The starting design is a 63-residue helical minibinder that lies with its second helix across an FKBP-type peptidyl-prolyl cis-trans isomerase from Sphingomonas.

Starting design: MIEELLKYIYSKLDIFSEETVIKLSLFAYIMKKKYDESSSPEEKKKTVEELYEYFEEKRKKIQ

Target: MRVRSLFVVALAMLSPVAVEAQTAPVVGDPVALFLQHNRSADHAVIETASGLQYKVLTPGSEALHPTADDVALVMYKGSLTDGTVFDQSERPTPMAISEVVPGFSEALTLMARGAKYRVWIKPSLGYGDQATGPIPANSVLVFDIEMIDWKTRAELMEMRQRAQAPVTPTVPPPAK

Co-folded model of the target and the binder:
Amino acid sequence: MRVRSLFVVALAMLSPVAVEAQTAPVVGDPVALFLQHNRSADHAVIETASGLQYKVLTPGSEALHPTADDVALVMYKGSLTDGTVFDQSERPTPMAISEVVPGFSEALTLMARGAKYRVWIKPSLGYGDQATGPIPANSVLVFDIEMIDWKTRAELMEMRQRAQAPVTPTVPPPAK
Amino acid sequence: MIEELLKYIYSKLDIFSEETVIKLSLFAYIMKKKYDESSSPEEKKKTVEELYEYFEEKRKKIQ
Repeated sequence: MRVRSLFVVALAMLSPVAVEAQTAPVVGDPVALFLQHNRSADHAVIETASGLQYKVLTPGSEALHPTADDVALVMYKGSLTDGTVFDQSERPTPMAISEVVPGFSEALTLMARGAKYRVWIKPSLGYGDQATGPIPANSVLVFDIEMIDWKTRAELMEMRQRAQAPVTPTVPPPAK
Repeated sequence: MIEELLKYIYSKLDIFSEETVIKLSLFAYIMKKKYDESSSPEEKKKTVEELYEYFEEKRKKIQ
């Protein structure tokens, strides 16, 4: 049986954690610096536990807001931090809330019907380190979102069923 | 009118994925509400056209 105490000491001296600490100072991370400044420069900006940042432009008309399982109808405009627009809805656009990037999905779940938010989505909640069409790698996404309406999937399925159902035959009352 | 278009759209839902059906259902609901609330024949016509265009976009993609 080998004596492992020397290996453990040597392994601790070479641990990846120690090497990472030596390289830890990430001075000038432009994403982190932008988001830190964005939060500190405007007290109306709120940051969630995930790191999503948002500002309420219009709070909406209800206390209820959707969950990730629901369907939203939105108008939106997406831009980079330099103001370059990469996408903009031309008409109300239905979205399954769970199908969009995580930061956008979270933002929708915060919004009541009729709300308008400005949202800053860090890369880890967006498209990450992959360039995606007009969006460069490691981009912070800025969205202005209007929540026109939202419905649960159950509500939409019930509405579809009623629209397709024939006039219901009635079950005769039981004889006594 | 919008009632006839809605009947046609709902009769075609089986060609779409469930995801497309729920999106189309929400859009159709909102377009019908907008149509019913409009007092202008021109606005009603635009609403019907908008619903038809959305439906055709989805049908052409076969989702």

From helix 2, binder I22, K23, L26, F27 and I30 cover a largely nonpolar patch that includes target V71, A72, L73, P92, P94 and M95, and K23 forms a salt bridge with target E99. Binder V21, S25 and Y29, together with Y10 and L13 from helix 1, meet the target's helical stretch between L156 and Q164. From helix 3, binder Y54 rests on target P94, and E57 pairs with target R91.

All structures and outcomes here are computed rather than measured, and real binding may differ. Each trial makes a substitution in the best design so far, called the parent.

In trial 1, the I30→H variant is predicted to associate with the target far more readily than the starting design. Isoleucine at this helix 2 position contacts target L73 and D149, whereas histidine contacts L73 and P92. Elsewhere, binder D14 gains a salt bridge with target R160, and binder F27 and Y54 reach target R91. A flat, partly polar ring may suit this edge of the patch and let the whole binder settle more closely. The variant becomes the parent.

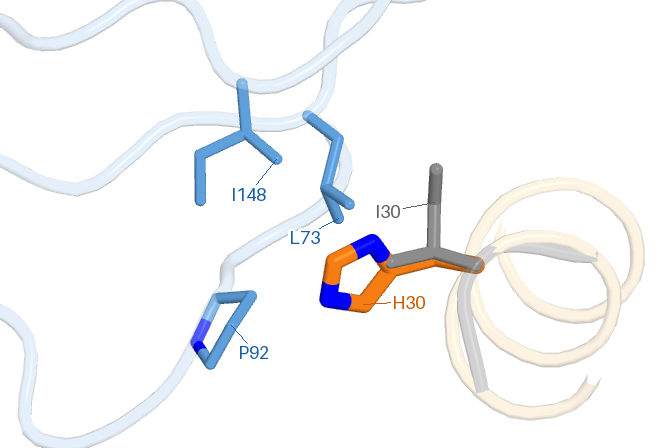
I30→H with target L73, P92 and I148, the old binder laid onto the new pose, with the old side chain gray, the new one orange and target residues blue. These views use one predicted model apiece and draw its polar contacts as dashes; a bond that most other predictions lack is treated as absent in the text.

In trial 2, modelling of S25→L against the target places it above the parent. The small helix 2 serine only grazes target L156, while leucine lies against both L156 and R160, although binder L26 gives up its own contact with L156. The benefit probably comes from burying more nonpolar surface along the target helix. L25 is carried forward with H30 in the new parent.

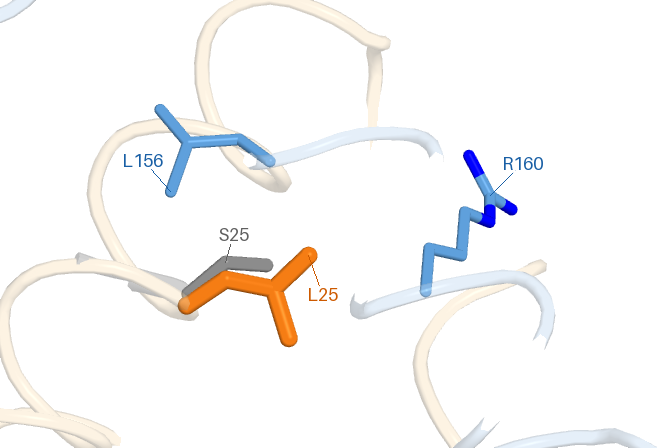
S25→L beside target L156 and R160.

In trial 3, I22→V is predicted to preserve the parent's affinity. Valine, one carbon smaller, keeps this helix 2 position on target V71 and L156 but no longer reaches R153, and binder E50 loses contact with target R91. The remaining hydrophobic contacts appear sufficient. The parent is retained.

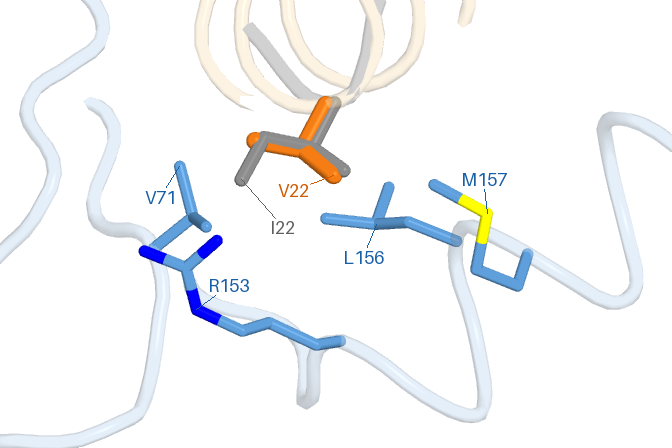
I22→V among target V71, R153, L156 and M157.

For E49→Q, in trial 4, computed binding holds steady. Neither side chain at this helix 3 position makes a lasting contact with the target, which is consistent with the charge mattering little. The parent keeps E49.

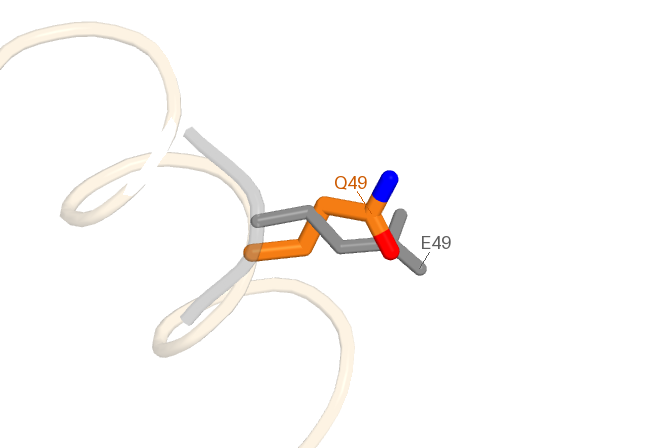
E49→Q, with no target residue close enough to be drawn.

In trial 5, the K23→E variant is expected to associate less readily than the parent. Lysine lies along target P94 and M95 and ends in a salt bridge with E99. Glutamate keeps only the P94 contact, and binder L13 separates from target Q164. Loss of the charge pair is a likely cause, perhaps compounded by placing an acid near E99. The substitution is dropped.

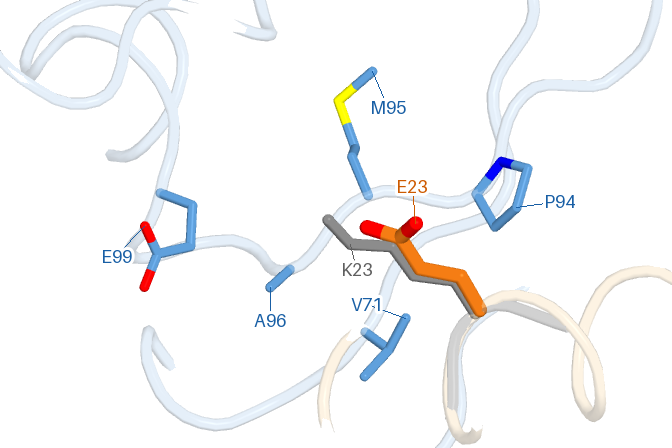
K23→E with target V71, P94, M95, A96 and E99.

In trial 6, the prediction for K23→P puts it below the parent. Proline also retains target P94 while losing M95 and the bridge to E99, and it may strain helix 2. New contacts from binder I22 to target M157 and from binder L26 to target L156 do not compensate. The losses shared by both replacements suggest that lysine's reach and charge matter, and K23 stays.

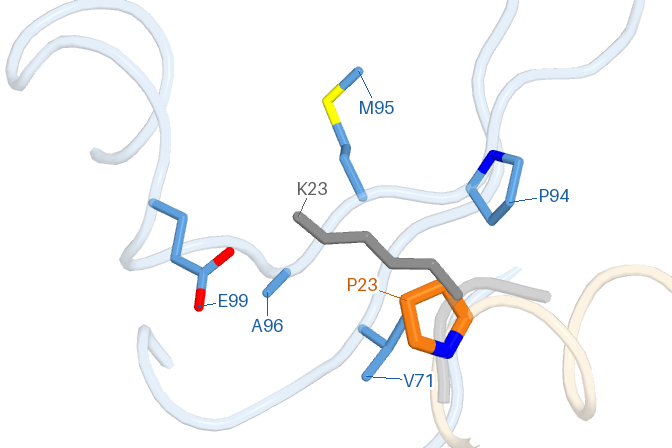
K23→P with target V71, P94, M95, A96 and E99.

In trial 7, E3→D is predicted to leave affinity about where it was. The substitution shortens an acidic side chain in helix 1, and neither form engages the target consistently. The parent is unchanged.

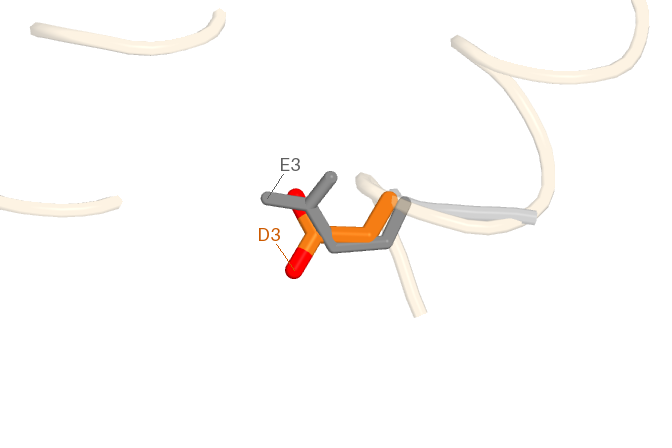
E3→D, with no target residue near enough to show.

For L25→H, in trial 8, modelled binding is lower. Histidine still meets target R160 but leaves L156. Helix 1 also loses its hold on target Q164, including the backbone hydrogen bond from binder Y10, the contact from L13 and the hydrogen bond from D14. The rigid, polar ring may fit the target helix less well than leucine, with effects that spread to neighbouring contacts. L25 is kept.

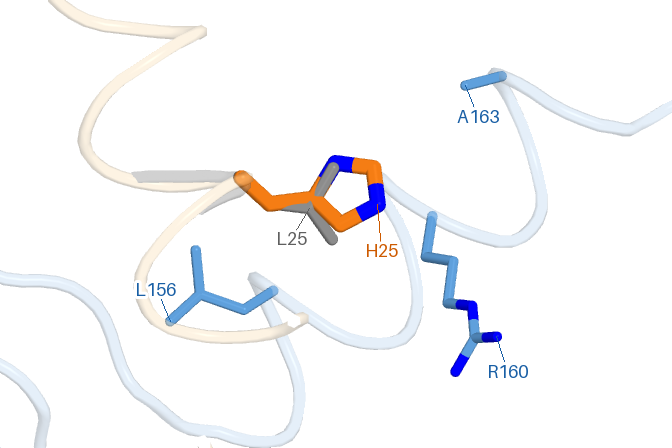
L25→H beside target L156, R160 and A163.

In trial 9, the E50→Q variant is predicted to associate about as readily as the parent. The helix 3 glutamate touches target R91, whereas glutamine has no persistent partner, and the backbone hydrogen bond between binder Y10 and target Q164 also disappears. Neither interaction seems essential. The parent stands.

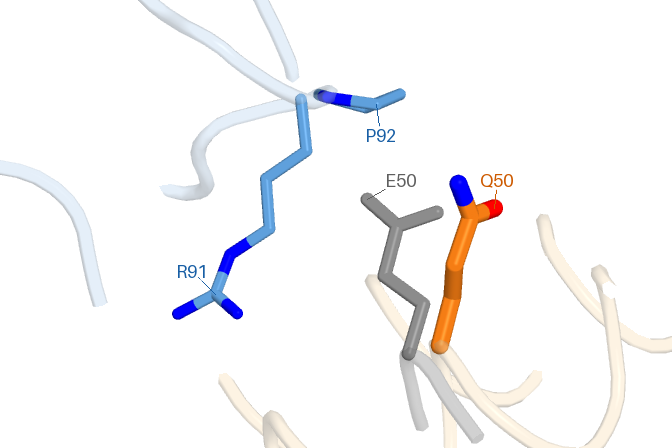
E50→Q near target R91 and P92.

In trial 10, modelling of L25→M places it level with the parent. Methionine keeps target R160 and exchanges L156 for M159, while binder L26 picks up target L156 and binder I22 reaches target M157. Taken with serine and histidine, this suggests that position 25 suits a sizeable nonpolar side chain, with some freedom of shape. Leucine remains in the parent.

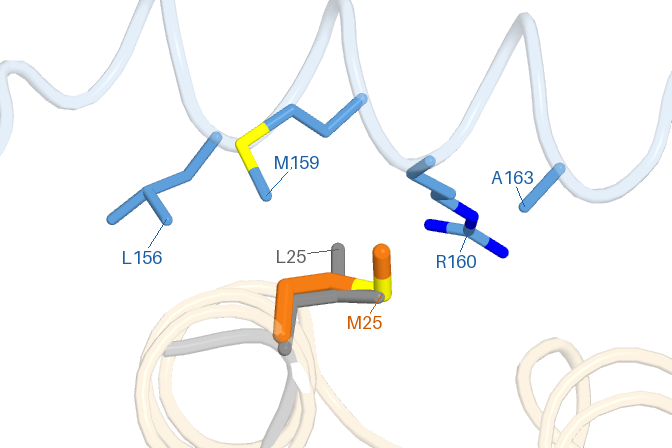
L25→M beside target L156, M159, R160 and A163.

In trial 11, E50→L is expected to maintain affinity for the target. As with glutamine, the contact with target R91 is lost, along with the backbone hydrogen bond from binder Y10 to target Q164. Similar results for acidic, neutral polar and hydrophobic residues imply that position 50 contributes little. The substitution is not adopted.

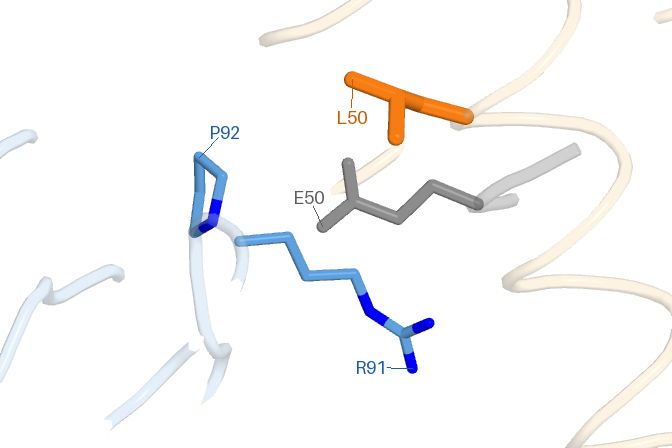
E50→L near target R91 and P92.

For E18→R, in trial 12, predicted binding is much lower. The helix 2 glutamate rests against target M157 in the parent, but the variant adopts a different pose in which arginine only brushes target E146 and I148. A long cation may be unwelcome near a target helix that already carries R153 and R160, although the contacts alone do not explain the move. E18 is retained.

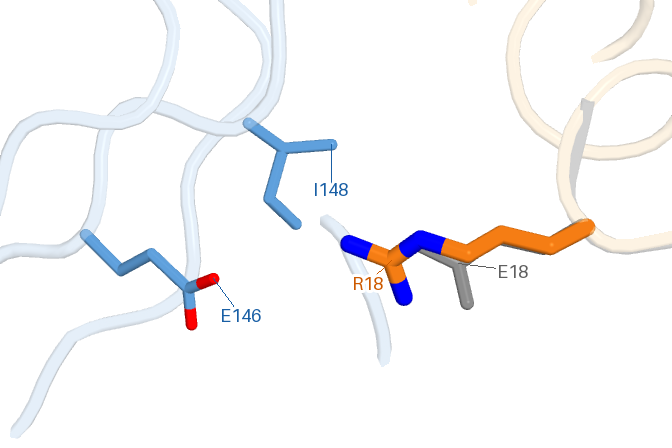
E18→R with target E146 and I148, the old binder laid onto the new pose.

In trial 13, the I22→Y variant is computed to associate about as well as the parent. Tyrosine keeps target R153 and L156 but loses V71, and binder E50 parts from target R91. Position 22 thus tolerates both a smaller and a larger residue, possibly because each still covers target L156. The parent keeps isoleucine.

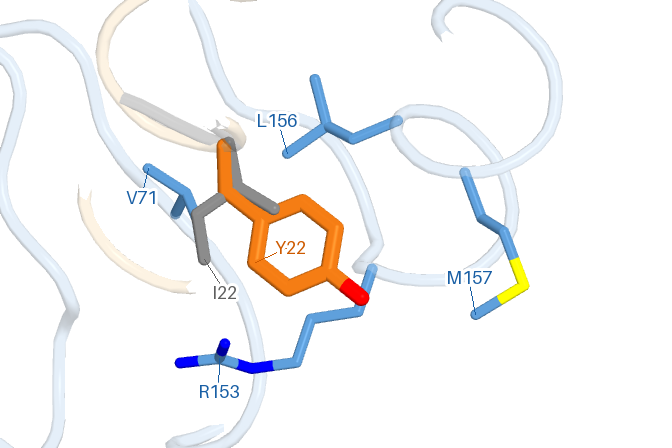
I22→Y among target V71, R153, L156 and M157.

In trial 14, the prediction for L26→R places it far below the parent. Leucine projects from helix 2 onto target V71, A72, L73 and K151, whereas the variant cannot be positioned reliably on the target. Arginine would presumably bury a charge on nonpolar strand residues, next to the like charge of K151. It is not carried forward.

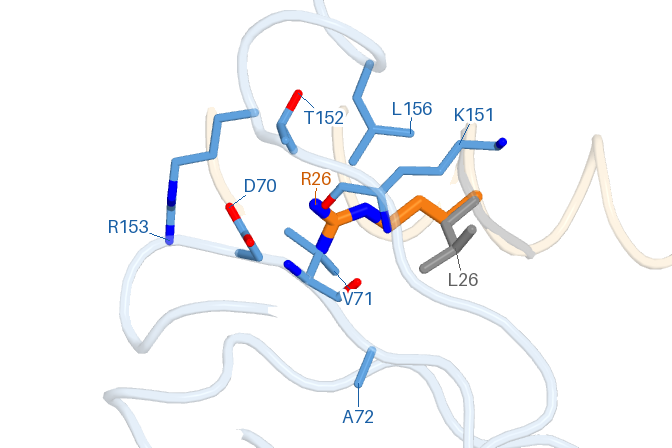
L26→R laid onto the parent's pose, with target D70, V71, A72, K151, T152, R153 and L156.

In trial 15, L26→H is predicted to reduce affinity sharply. No dependable binding arrangement emerges, so there are no new contacts to compare with those of leucine on target V71, A72, L73 and K151. Histidine is shorter than arginine and mostly neutral, which suggests that polarity or an unsuitable shape is enough to disrupt this site. The parent keeps L26.

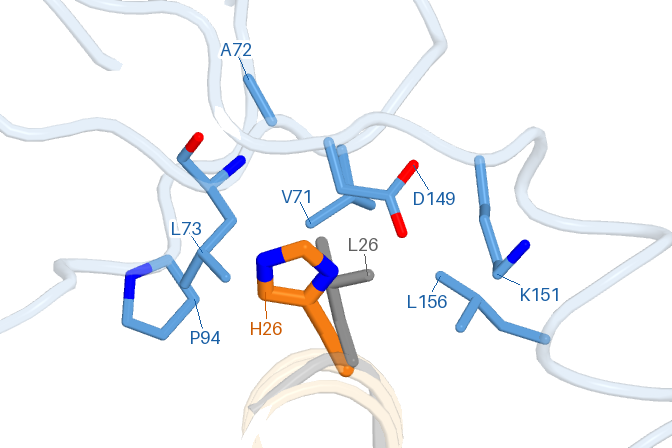
L26→H laid onto the parent's pose, with target V71, A72, L73, P94, D149, K151 and L156.

For Y29→Q, in trial 16, expected binding is essentially unchanged. The helix 2 tyrosine spans target K151 and M159, while glutamine touches only M159, and binder E50 loses target R91. An aromatic ring appears unnecessary here, but removing it brings no advantage and Y29 stays.

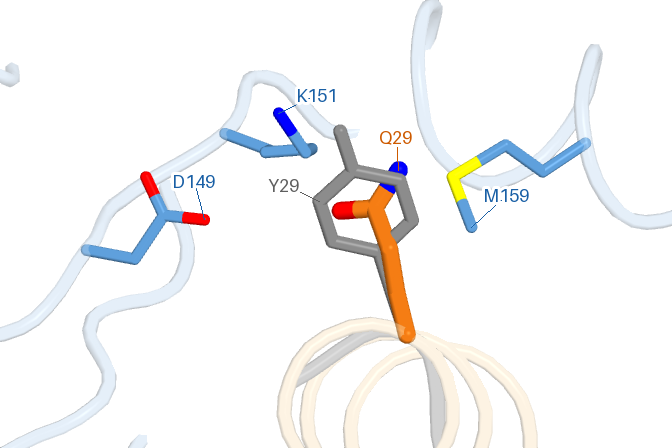
Y29→Q with target D149, K151 and M159.

In trial 17, the F27→L variant is predicted to associate about as readily as the parent. Phenylalanine in helix 2 lies against target R91, P92 and P94, whereas leucine makes only glancing contact with L73, P92 and P94. Target R91 also loses its contact with binder Y54 and its salt bridge with binder E57, while binder L26 regains target L156. The contacts do not readily explain why these losses cost so little. The parent is retained.

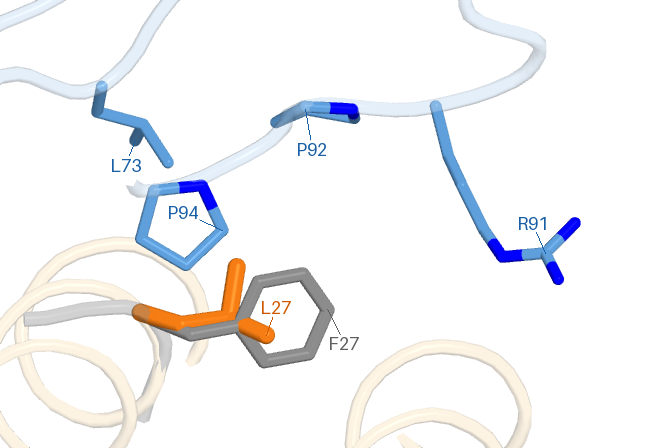
F27→L with target L73, R91, P92 and P94.

In trial 18, modelling of L26→E puts it far below the parent. Leucine's seat on target V71, A72, L73 and K151 gives way to an uncertain placement of the whole binder, even though glutamate could in principle pair with K151. Since basic, mostly neutral and acidic replacements all fare poorly, loss of hydrophobic packing is the likeliest common cause. The substitution is discarded.

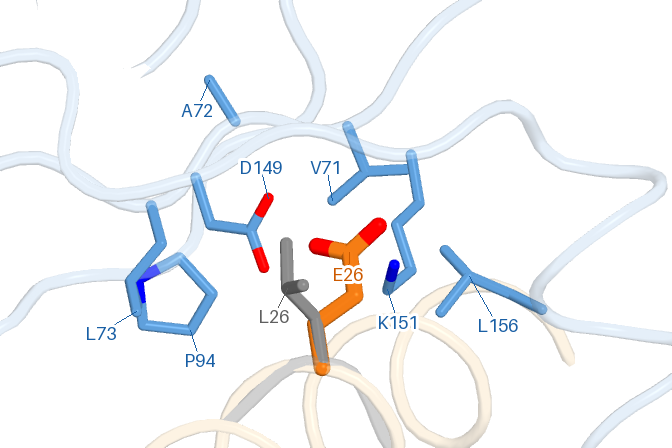
L26→E laid onto the parent's pose, with target V71, A72, L73, P94, D149, K151 and L156.

The best design overall is I30→H + S25→L, which is predicted to bind far better than the starting design and has a confidently modelled interface.

Final design: MIEELLKYIYSKLDIFSEETVIKLLLFAYHMKKKYDESSSPEEKKKTVEELYEYFEEKRKKIQ

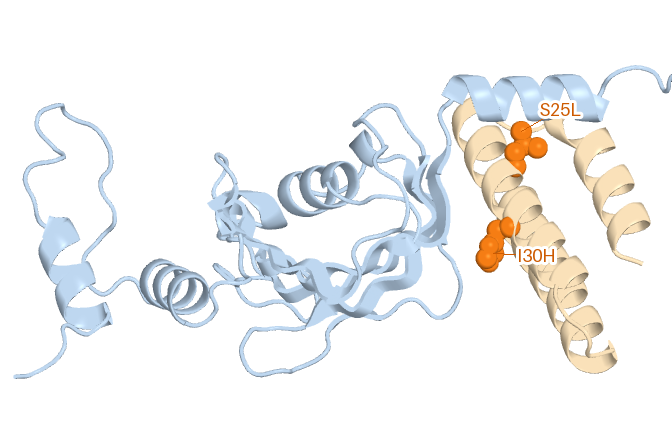
The whole final complex, with the target pale blue, the binder pale orange and the side chains introduced by I30→H + S25→L as orange spheres.

The predictions favor a binder whose second helix bridges the target's nonpolar strand patch and the adjacent helix. Binder position 26 calls for a hydrophobic residue, with leucine on target V71, A72 and L73 far ahead of every polar alternative tried. Position 25 does best with leucine or methionine against the target helix around L156 and R160. Position 23 favors lysine, which both covers target P94 and M95 and pairs with E99, and position 30 strongly favors histidine over isoleucine beside target L73 and P92.

There is more latitude at binder positions 22, 27 and 29, where the tested replacements keep some contact and leave predicted affinity about the same, and the substitutions at positions 3, 49 and 50 offer no gain. The changes to avoid, by these predictions, are a polar or charged residue at 26, serine or histidine at 25, glutamate or proline in place of K23, and reversal of the charge at E18 with arginine.